Interviewer: The target is a bacterial DUF2750 domain-containing protein.

Its sequence: MSGKEFNLEDDNEILKINSPKVSLEGPFTVVYKNLDERWAIVAINWDGEPRLGMRWFWANGGNPFSSGHPTWLVIPPSLSKGVLSSLPLDHSFATKVDDFLSEKLSGDSFR

The starting minibinder: SLEGVKIAVEEVDDDTMLGIAQDENGKVLIMLASDLKDPSKPEVHPAFGTEYSEEFEKALIKAMGVDPDDVKIKRPKQ

Predicted starting complex, target first:
Amino acid sequence: MSGKEFNLEDDNEILKINSPKVSLEGPFTVVYKNLDERWAIVAINWDGEPRLGMRWFWANGGNPFSSGHPTWLVIPPSLSKGVLSSLPLDHSFATKVDDFLSEKLSGDSFR
Amino acid sequence: SLEGVKIAVEEVDDDTMLGIAQDENGKVLIMLASDLKDPSKPEVHPAFGTEYSEEFEKALIKAMGVDPDDVKIKRPKQ
């Protein structure tokens, strides 16, 4: 077992994953995290477009990596509505994330 | 049962695919990511599902072009 486990109770451990900077702005917020299965979904801009990113946080620092840095698997926009609606989120928060994905709100709206 | 289940596989980058099984309403039943950098040691990473089953998992793995008997399924603490 290499790498140390991320402390997923601390959202900053998730939000600090911001590579590669040429493509990724954010993460703006944690959309969902599953502590038992150790994965998370965040809101990001990828190549200037709003996207959901996901990542696993188990063994060896999780997946995915890019050039040795933790990064995000970008969920294709065609699948994002189904993913979002399947997560057990507060309705108002889910609506805000949907508005972000629809470009009605910017990532700055998540503070 | 796979009746009424829509399976989609999307290539995310050269060595990574995302597989998703959805019901007729678009609800995600299960989602997997694959890592095929080494084709002799294919790996998948289950994310979540509202109705997880081994049957859906195997169907997704096959749809990704991976033999379910040869894949390493990466789960927490393994």
């Amino acid at each position: 077992m290499s790498g140390k486990e991320f402390n997923l109770e601390d959202d900053n451990e998730i939000l600090k994953i911001n590579s590669p900077k040429v493509s990724l702005e954010g993460p703006f917020t944690v959309v969902y995290k599953n502590l038992d299965e150790r994965w998370a979904i965040v809101a990001i801009n990828w190549d200037g477009e709003p996207r959901l990113g996901m990542r696993w946080f188990w063994a060896n620092g999780g997946n995915p990596f890019s050039s040795g840095h933790p990064t995000w698997l970008v969920i294709p926009p065609s699948l994002s509505k189904g993913v979002l609606s399947s997560l057990p989120l507060d309705h108002s928060f889910a609506t805000k994330v949907d508005d972000f994905l629809s470009e009605k709100l910017s990532g700055d709206s998540f503070r | 049962s796979l009746e009424g289940v829509k399976i989609a596989v999307e290539e995310v980058d050269d060595d990574t695919m995302l597989g998703i099984a959805q019901d007729e309403n678009g609800k995600v039943l299960i989602m997997l990511a694959s890592d095929l950098k080494d084709p002799s040691k294919p790996e998948v990473h289950p994310a979540f599902g509202t109705e997880y089953s081994e049957e859906f998992e195997k169907a997704l793995i096959k749809a990704m072009g991976v033999d379910p008997d040869d894949v390493k399924i990466k789960r927490p603490k393994q």

Designer: The structures and binding effects, however plausible, are all computed rather than measured.

Interviewer: Consider H45L, in the binder's fourth strand, where His45 rests against the target's Trp56 and Trp58. Does it raise, lower or preserve predicted binding?

Designer: It lowers it, so the starting design remains the incumbent, our best so far. The mutant cannot be placed reliably on the target, but a flat ring may suit those tryptophans better than a branched chain.

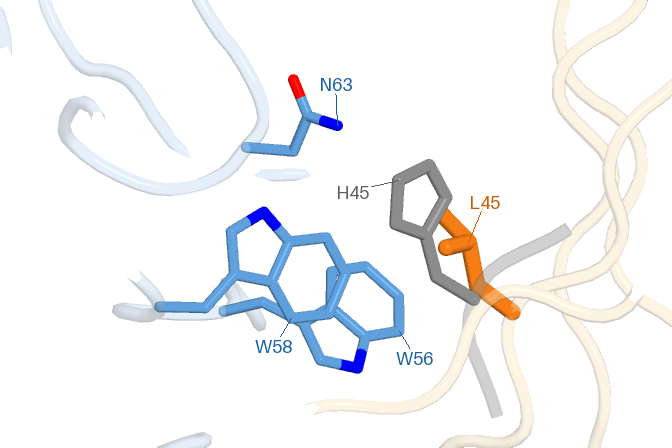
H45L beside target Trp56, Trp58 and Asn63, with the old side chain gray, the new one orange and target residues blue. Here and below, any dashes link polar atoms that lie close in one sampled model; the text counts only contacts that most of the models share.

Interviewer: Thr16, in the binder's second strand, only grazes target Leu73. Does T16Y favour binding or disfavour it?

Designer: It favours it in the prediction, and this mutant becomes the incumbent. Tyr16 lies against target Pro64 and Leu73, probably covering nonpolar surface beyond threonine's reach. Elsewhere, binder Asp35 gains a hydrogen bond to target Asn63, while binder Val28 leaves target Gly82.

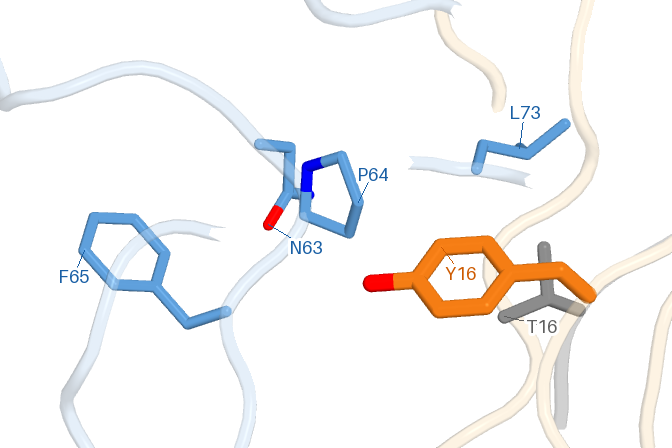
T16Y with target Asn63, Pro64, Phe65 and Leu73.

Interviewer: Binder His45 now meets both tryptophans and hydrogen-bonds to target Asn63, while Phe48, on the same strand, skims target Glu37 and Trp39. With H45R and F48Y, does the binder hold on as well as before?

Designer: No, it is predicted to hold on less well. Tyr48 contacts target Trp39, Ser86 and Leu87, bonding to the serine's backbone. Arg45 keeps the tryptophans, but both hydrogen bonds to target Asn63 disappear. That loss may outweigh the gains, though the two mutations cannot be judged separately.

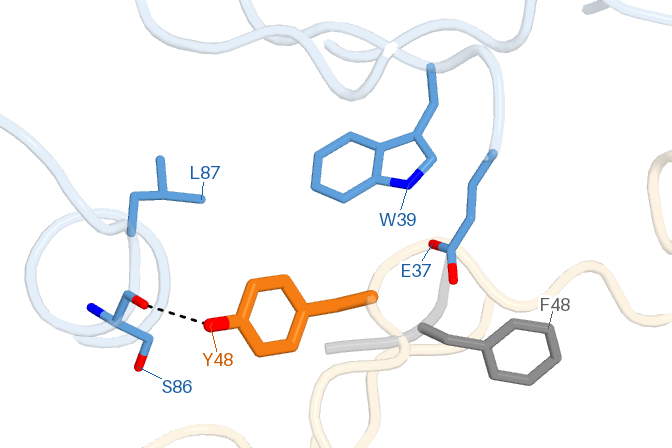
F48Y with target Glu37, Trp39, Ser86 and Leu87.

Interviewer: The binder's fourth-strand Glu43 has no steady target contact, and its loop residue Lys74 leans on target Trp58. Does E43G with K74E weaken or strengthen the association?

Designer: It weakens the modelled association, and no dependable pose emerges. Glycine might loosen the strand, or glutamate might suit the tryptophan's electron-rich face less well than lysine does.

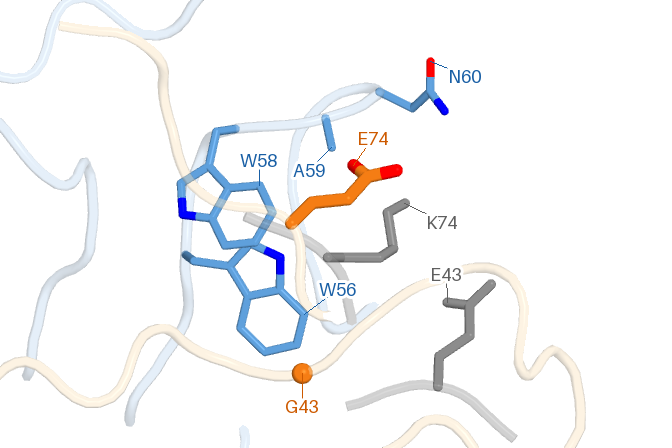
K74E and E43G with target Trp56, Trp58, Ala59 and Asn60.

Interviewer: In the binder's second strand, Tyr16 covers target Pro64 and Leu73, and Leu18 meets target Ile75 and Leu79. True or false: Y16T with L18Y makes a weaker binder.

Designer: True, it is predicted to be far weaker, and its placement is uncertain. Restoring threonine undoes an earlier gain. Tyr18 may also crowd the leucine's space, but its own effect is not isolated.

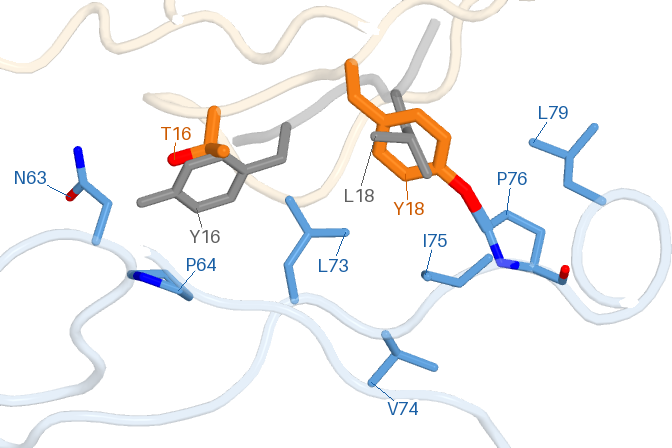
L18Y and Y16T with target residues including Pro64, Leu73, Ile75 and Leu79.

Interviewer: Glu10, in the binder's first strand, lies on target Pro76 and Leu79 and hydrogen-bonds to Ser78. Binder loop residue Arg75 brushes target Trp58. Does E10R with R75E leave affinity intact?

Designer: No, predicted affinity drops sharply. There is no trustworthy pose to inspect, but arginine cannot accept a hydrogen bond as glutamate does, which could matter. Either charge reversal may contribute.

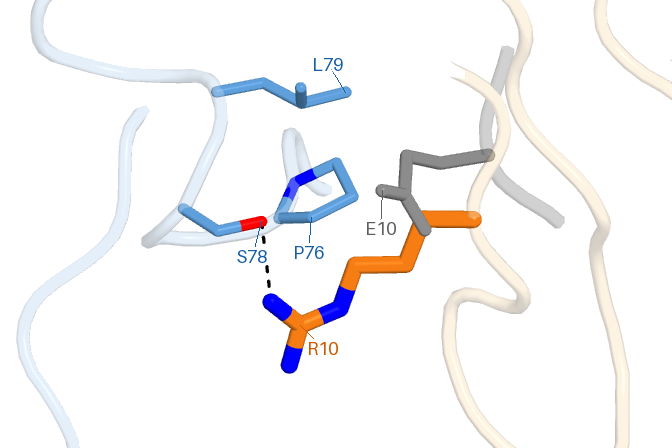
E10R with target Pro76, Ser78 and Leu79.

Interviewer: Consider I20V, in the binder's second strand, where Ile20 touches target Leu79. Does it raise, lower or preserve binding?

Designer: It raises predicted binding and is carried forward. Val20 still touches Leu79, binder Val28 gains contact with target Val83, and binder Thr50 meets and hydrogen-bonds to target Glu37. Perhaps the smaller side chain lets the surfaces settle together.

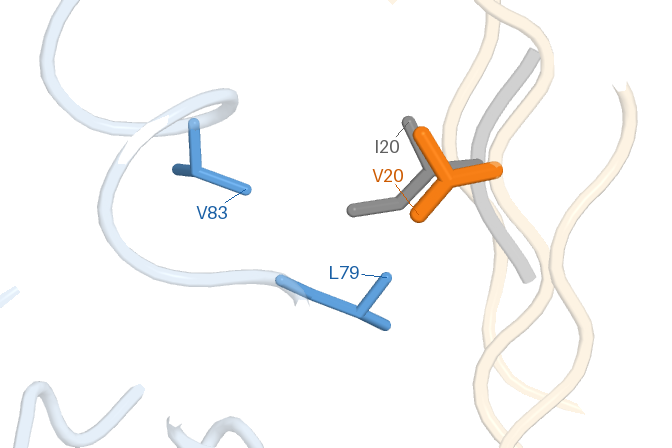
I20V with target Leu79 and Val83.

Interviewer: Gly49, in a binder loop, makes no consistent contact with the target. Does G49V favour binding or disfavour it?

Designer: It favours it in the model, giving a new incumbent. Val49 reaches target Ser86, and binder Met31 gains target Trp39. Binder Phe48 trades its contacts with target Trp39 and Leu87 for a backbone hydrogen bond to Glu37, which loses its bond to binder Thr50. Valine plausibly adds surface while stiffening the loop.

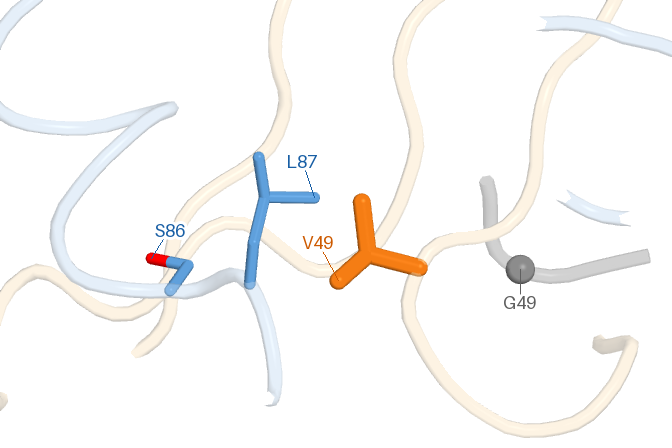
G49V with target Ser86 and Leu87, the old binder laid onto the new pose.

Interviewer: The binder's first-strand Glu11 grazes target Pro76, and its Tyr16 sits on target Pro64 and Leu73. With E11K and Y16F, does it hold on as well as before?

Designer: Yes, and even better by prediction, so both are kept. Phe16 retains those partners and adds target Asn63, while Lys11 has no lasting contact. The tyrosine hydroxyl looks dispensable, but the gain could come from either mutation.

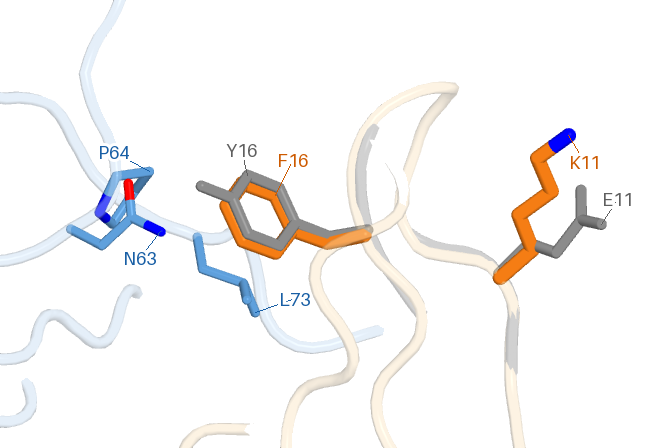
Y16F and E11K with target Asn63, Pro64 and Leu73.

Interviewer: Binder Glu10 still contacts target Pro76 and Leu79 and bonds to Ser78. True or false: E10W makes a weaker binder.

Designer: True, it is computed to be much weaker. Trp10 keeps Pro76 and Leu79 but lacks the hydrogen bond. Binder Val12 also loses target Pro76, and binder Val28 loses target Gly82. Bulk seems a poor substitute for the polar interaction.

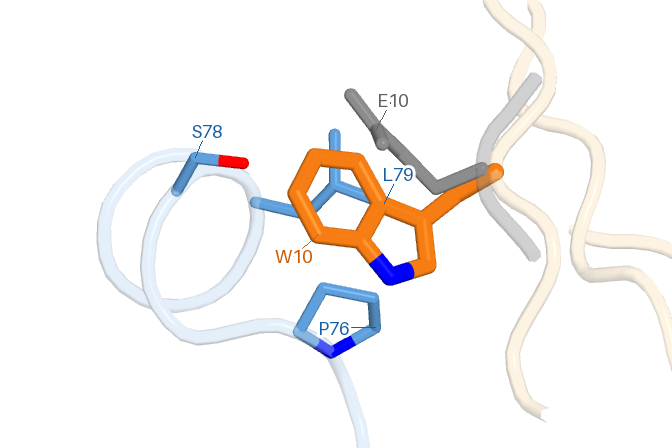
E10W with target Pro76, Ser78 and Leu79.

Interviewer: Asp35, in the binder's third strand, hydrogen-bonds to target Asn63. Does D35A weaken or strengthen the association?

Designer: It greatly weakens the predicted association. Ala35 finds no steady partner, and binder Phe16 also loses Asn63. The carboxylate probably helps hold that asparagine where the ring can meet it.

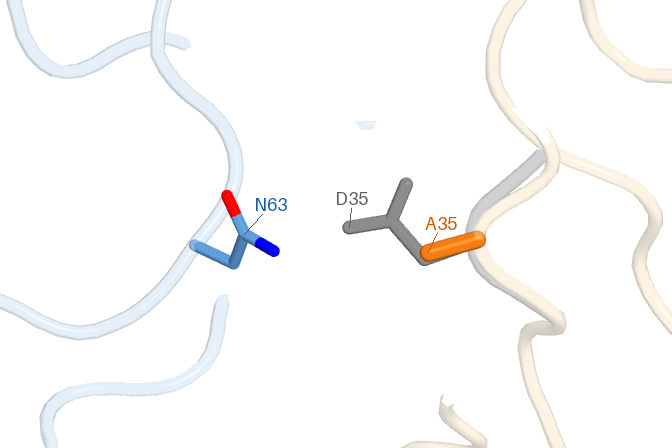
D35A with target Asn63.

Interviewer: E10I puts a branched hydrocarbon where binder Glu10 meets target Pro76, Ser78 and Leu79. Does it leave affinity intact?

Designer: No, expected affinity falls steeply, and the binder's position is unresolved. Like tryptophan and arginine, isoleucine has no side-chain acceptor for the Ser78 hydroxyl, which suggests that this bond matters.

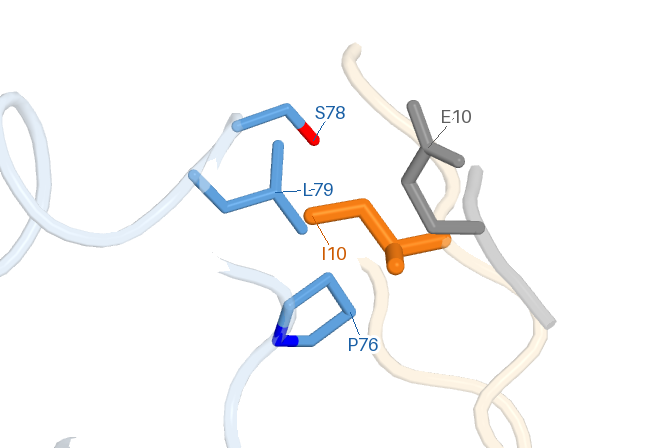
E10I with target Pro76, Ser78 and Leu79, the mutant laid onto the earlier design's pose.

Interviewer: Consider V28S. Binder Val28, in a loop, nestles against Gly82, Val83 and Ser86 of a target helix, with a backbone hydrogen bond to Ser86. Does the mutation raise, lower or preserve binding?

Designer: It lowers predicted binding. Ser28 bonds to the Ser86 backbone, but the packing goes and the binder shifts. Its Ile30 gains target Met54 and its Leu32 gains target Trp56 and Leu73, while its Phe16 loses its partners. Valine's nonpolar surface may anchor the binder's orientation.

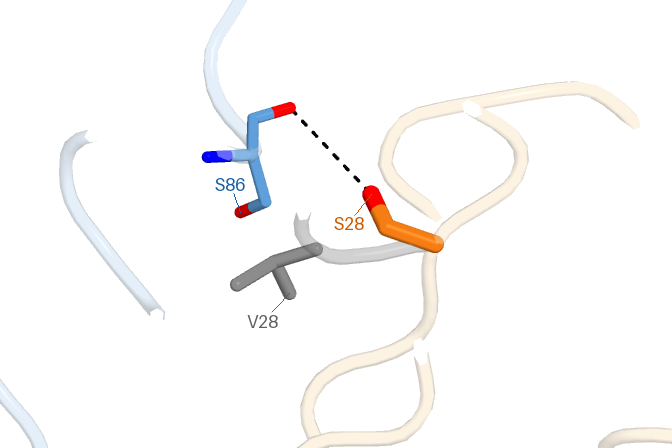
V28S with target Ser86, the old binder laid onto the new pose.

Interviewer: Ala47, in the binder's fourth strand, rests on target Trp39. Does A47P favour binding or disfavour it?

Designer: It strongly disfavours it in the model. Pro47 hardly reaches Trp39, binder Met31 loses that tryptophan, and binder Leu18 loses target Ile75 and Leu79. New contacts, from binder Thr50 to target Ser86 and binder Pro76 to target Trp58, do not compensate. Proline's constrained backbone probably distorts the strand.

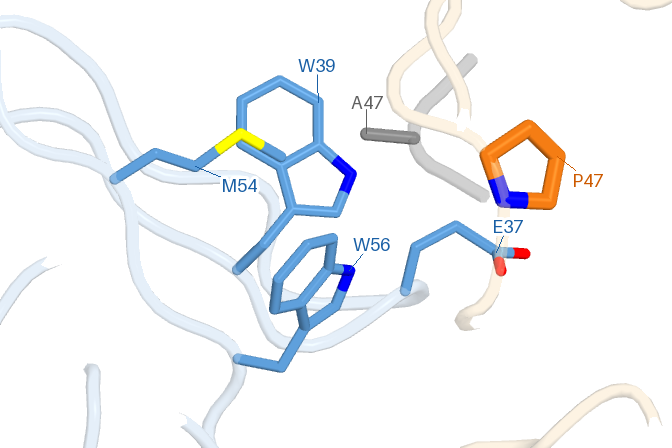
A47P with target Glu37, Trp39, Met54 and Trp56.

Interviewer: Val12, in the binder's first strand, touches target Leu73 and Pro76. Does the V12F mutant hold on as well as before?

Designer: No, its predicted hold is far poorer. Phe12 adds target Val74 and Ile75, but binder Glu10 loses its bond to target Ser78, and binder Leu18 swaps target Leu79 for Leu73. The larger ring seems to gain contacts by displacing its neighbours.

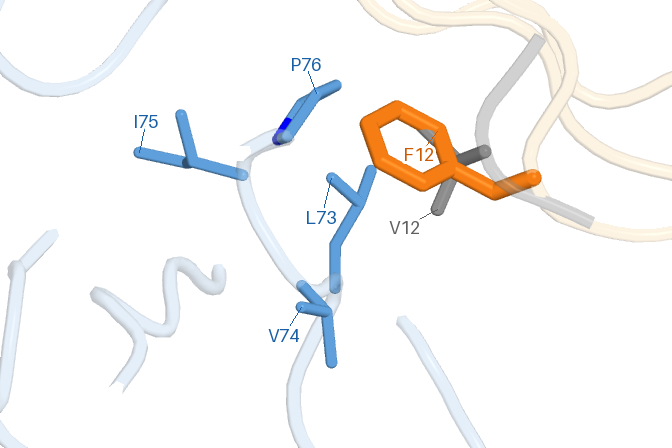
V12F with target Leu73, Val74, Ile75 and Pro76.

Interviewer: Binder His45 lies against target Trp56, Trp58 and Asn63, hydrogen-bonding to the last. True or false: H45K makes a weaker binder.

Designer: True, far weaker by prediction. Lys45 keeps the tryptophans, but neither it nor binder Asp35 bonds to Asn63, as in the arginine mutant. Binder Met31 loses target Trp39, and binder Phe48 exchanges its bond to target Glu37 for contacts with Ser86 and Leu87. Histidine's compact polar ring probably fits here in a way that long cationic chains cannot.

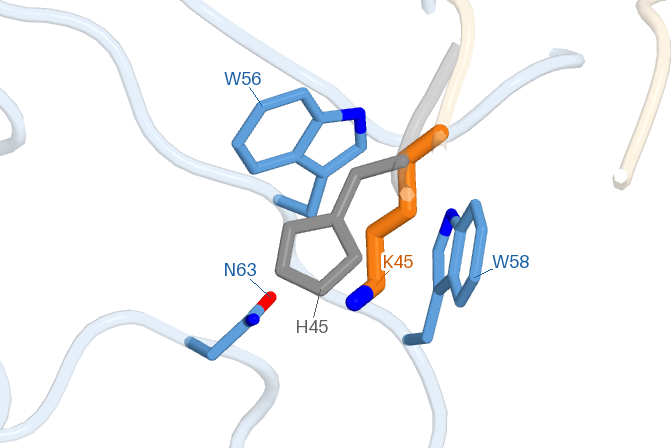
H45K with target Trp56, Trp58 and Asn63.

Interviewer: The binder's first-strand Ala8 just reaches target Leu79, and its third-strand Met31 contacts target Trp39, Met54 and Val83. Does A8K with M31L weaken or strengthen the association?

Designer: It strengthens the computed association, and this mutant becomes the incumbent. Lys8 lies against Leu79, presumably using its hydrocarbon stem. Leu31 keeps Met54 and Val83 but not Trp39, and binder Val12 gains target Val74. Lysine's reach or leucine's lower flexibility could be responsible.

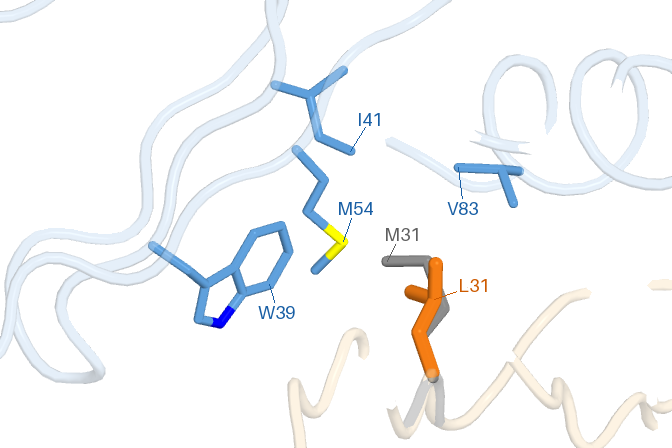
M31L with target Trp39, Ile41, Met54 and Val83.

Interviewer: Ala33, in the binder's third strand, sits against target Trp56. Does A33L leave affinity intact?

Designer: No, predicted affinity drops a long way. Leu33 keeps Trp56, and both it and binder Leu18 gain target Leu73. However, binder Lys8 loses target Leu79, and binder Val12 loses target Val74 and Pro76. The extra bulk may prop the first strand away from the target.

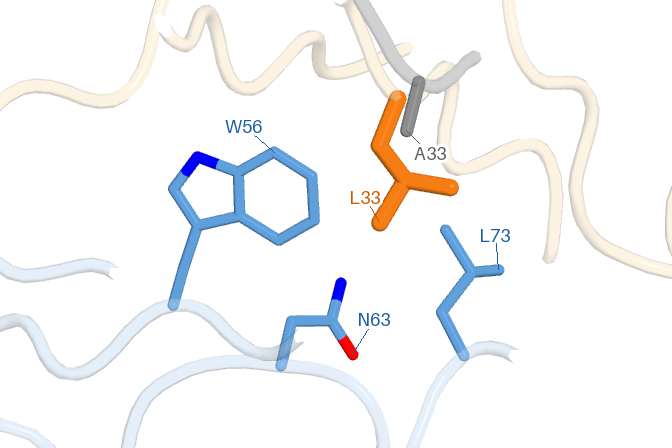
A33L with target Trp56, Asn63 and Leu73.

Interviewer: Which design comes out best overall?

Designer: The one carrying A8K, E11K, T16F, I20V, M31L and G49V. It ranks far above the start, with a confidently predicted interface.

Its sequence: SLEGVKIKVEKVDDDFMLGVAQDENGKVLILLASDLKDPSKPEVHPAFVTEYSEEFEKALIKAMGVDPDDVKIKRPKQ

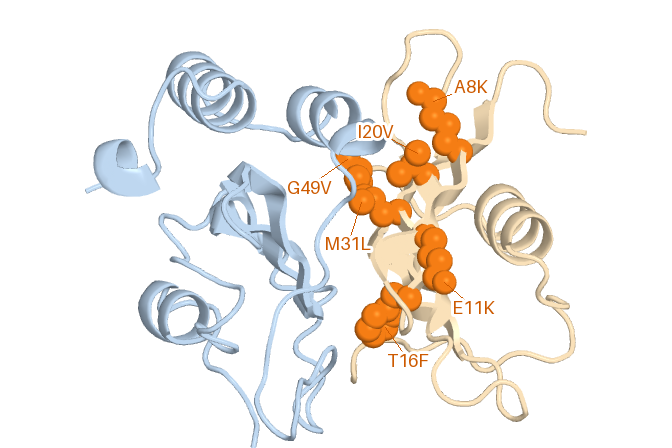
The whole final complex, with the target pale blue, the binder pale orange and side chains that differ from the start as orange spheres.

Interviewer: What does this target want from a binder?

Designer: The predictions favour a closely fitted nonpolar face with specific polar partners. Binder Glu10 supplies a carboxylate for target Ser78, and binder Asp35 does so for target Asn63. Binder His45 sets a small polar ring against target Trp56, Trp58 and Asn63.

Around these, they favour an aromatic ring at binder position 16, over target Pro64 and Leu73, and valines at 20, 28 and 49, along the target's helical surface from Leu79 to Ser86. Binder Leu18 and Leu31 extend that face, although Leu31, like Lys8 and Lys11, is supported only as part of a pair of mutations.

They argue against removing the polar partners, enlarging binder Val12 or Ala33, or putting serine at 28 or proline at 47. A larger side chain seems to help where there is open surface to cover, and to hurt where it unseats its neighbours.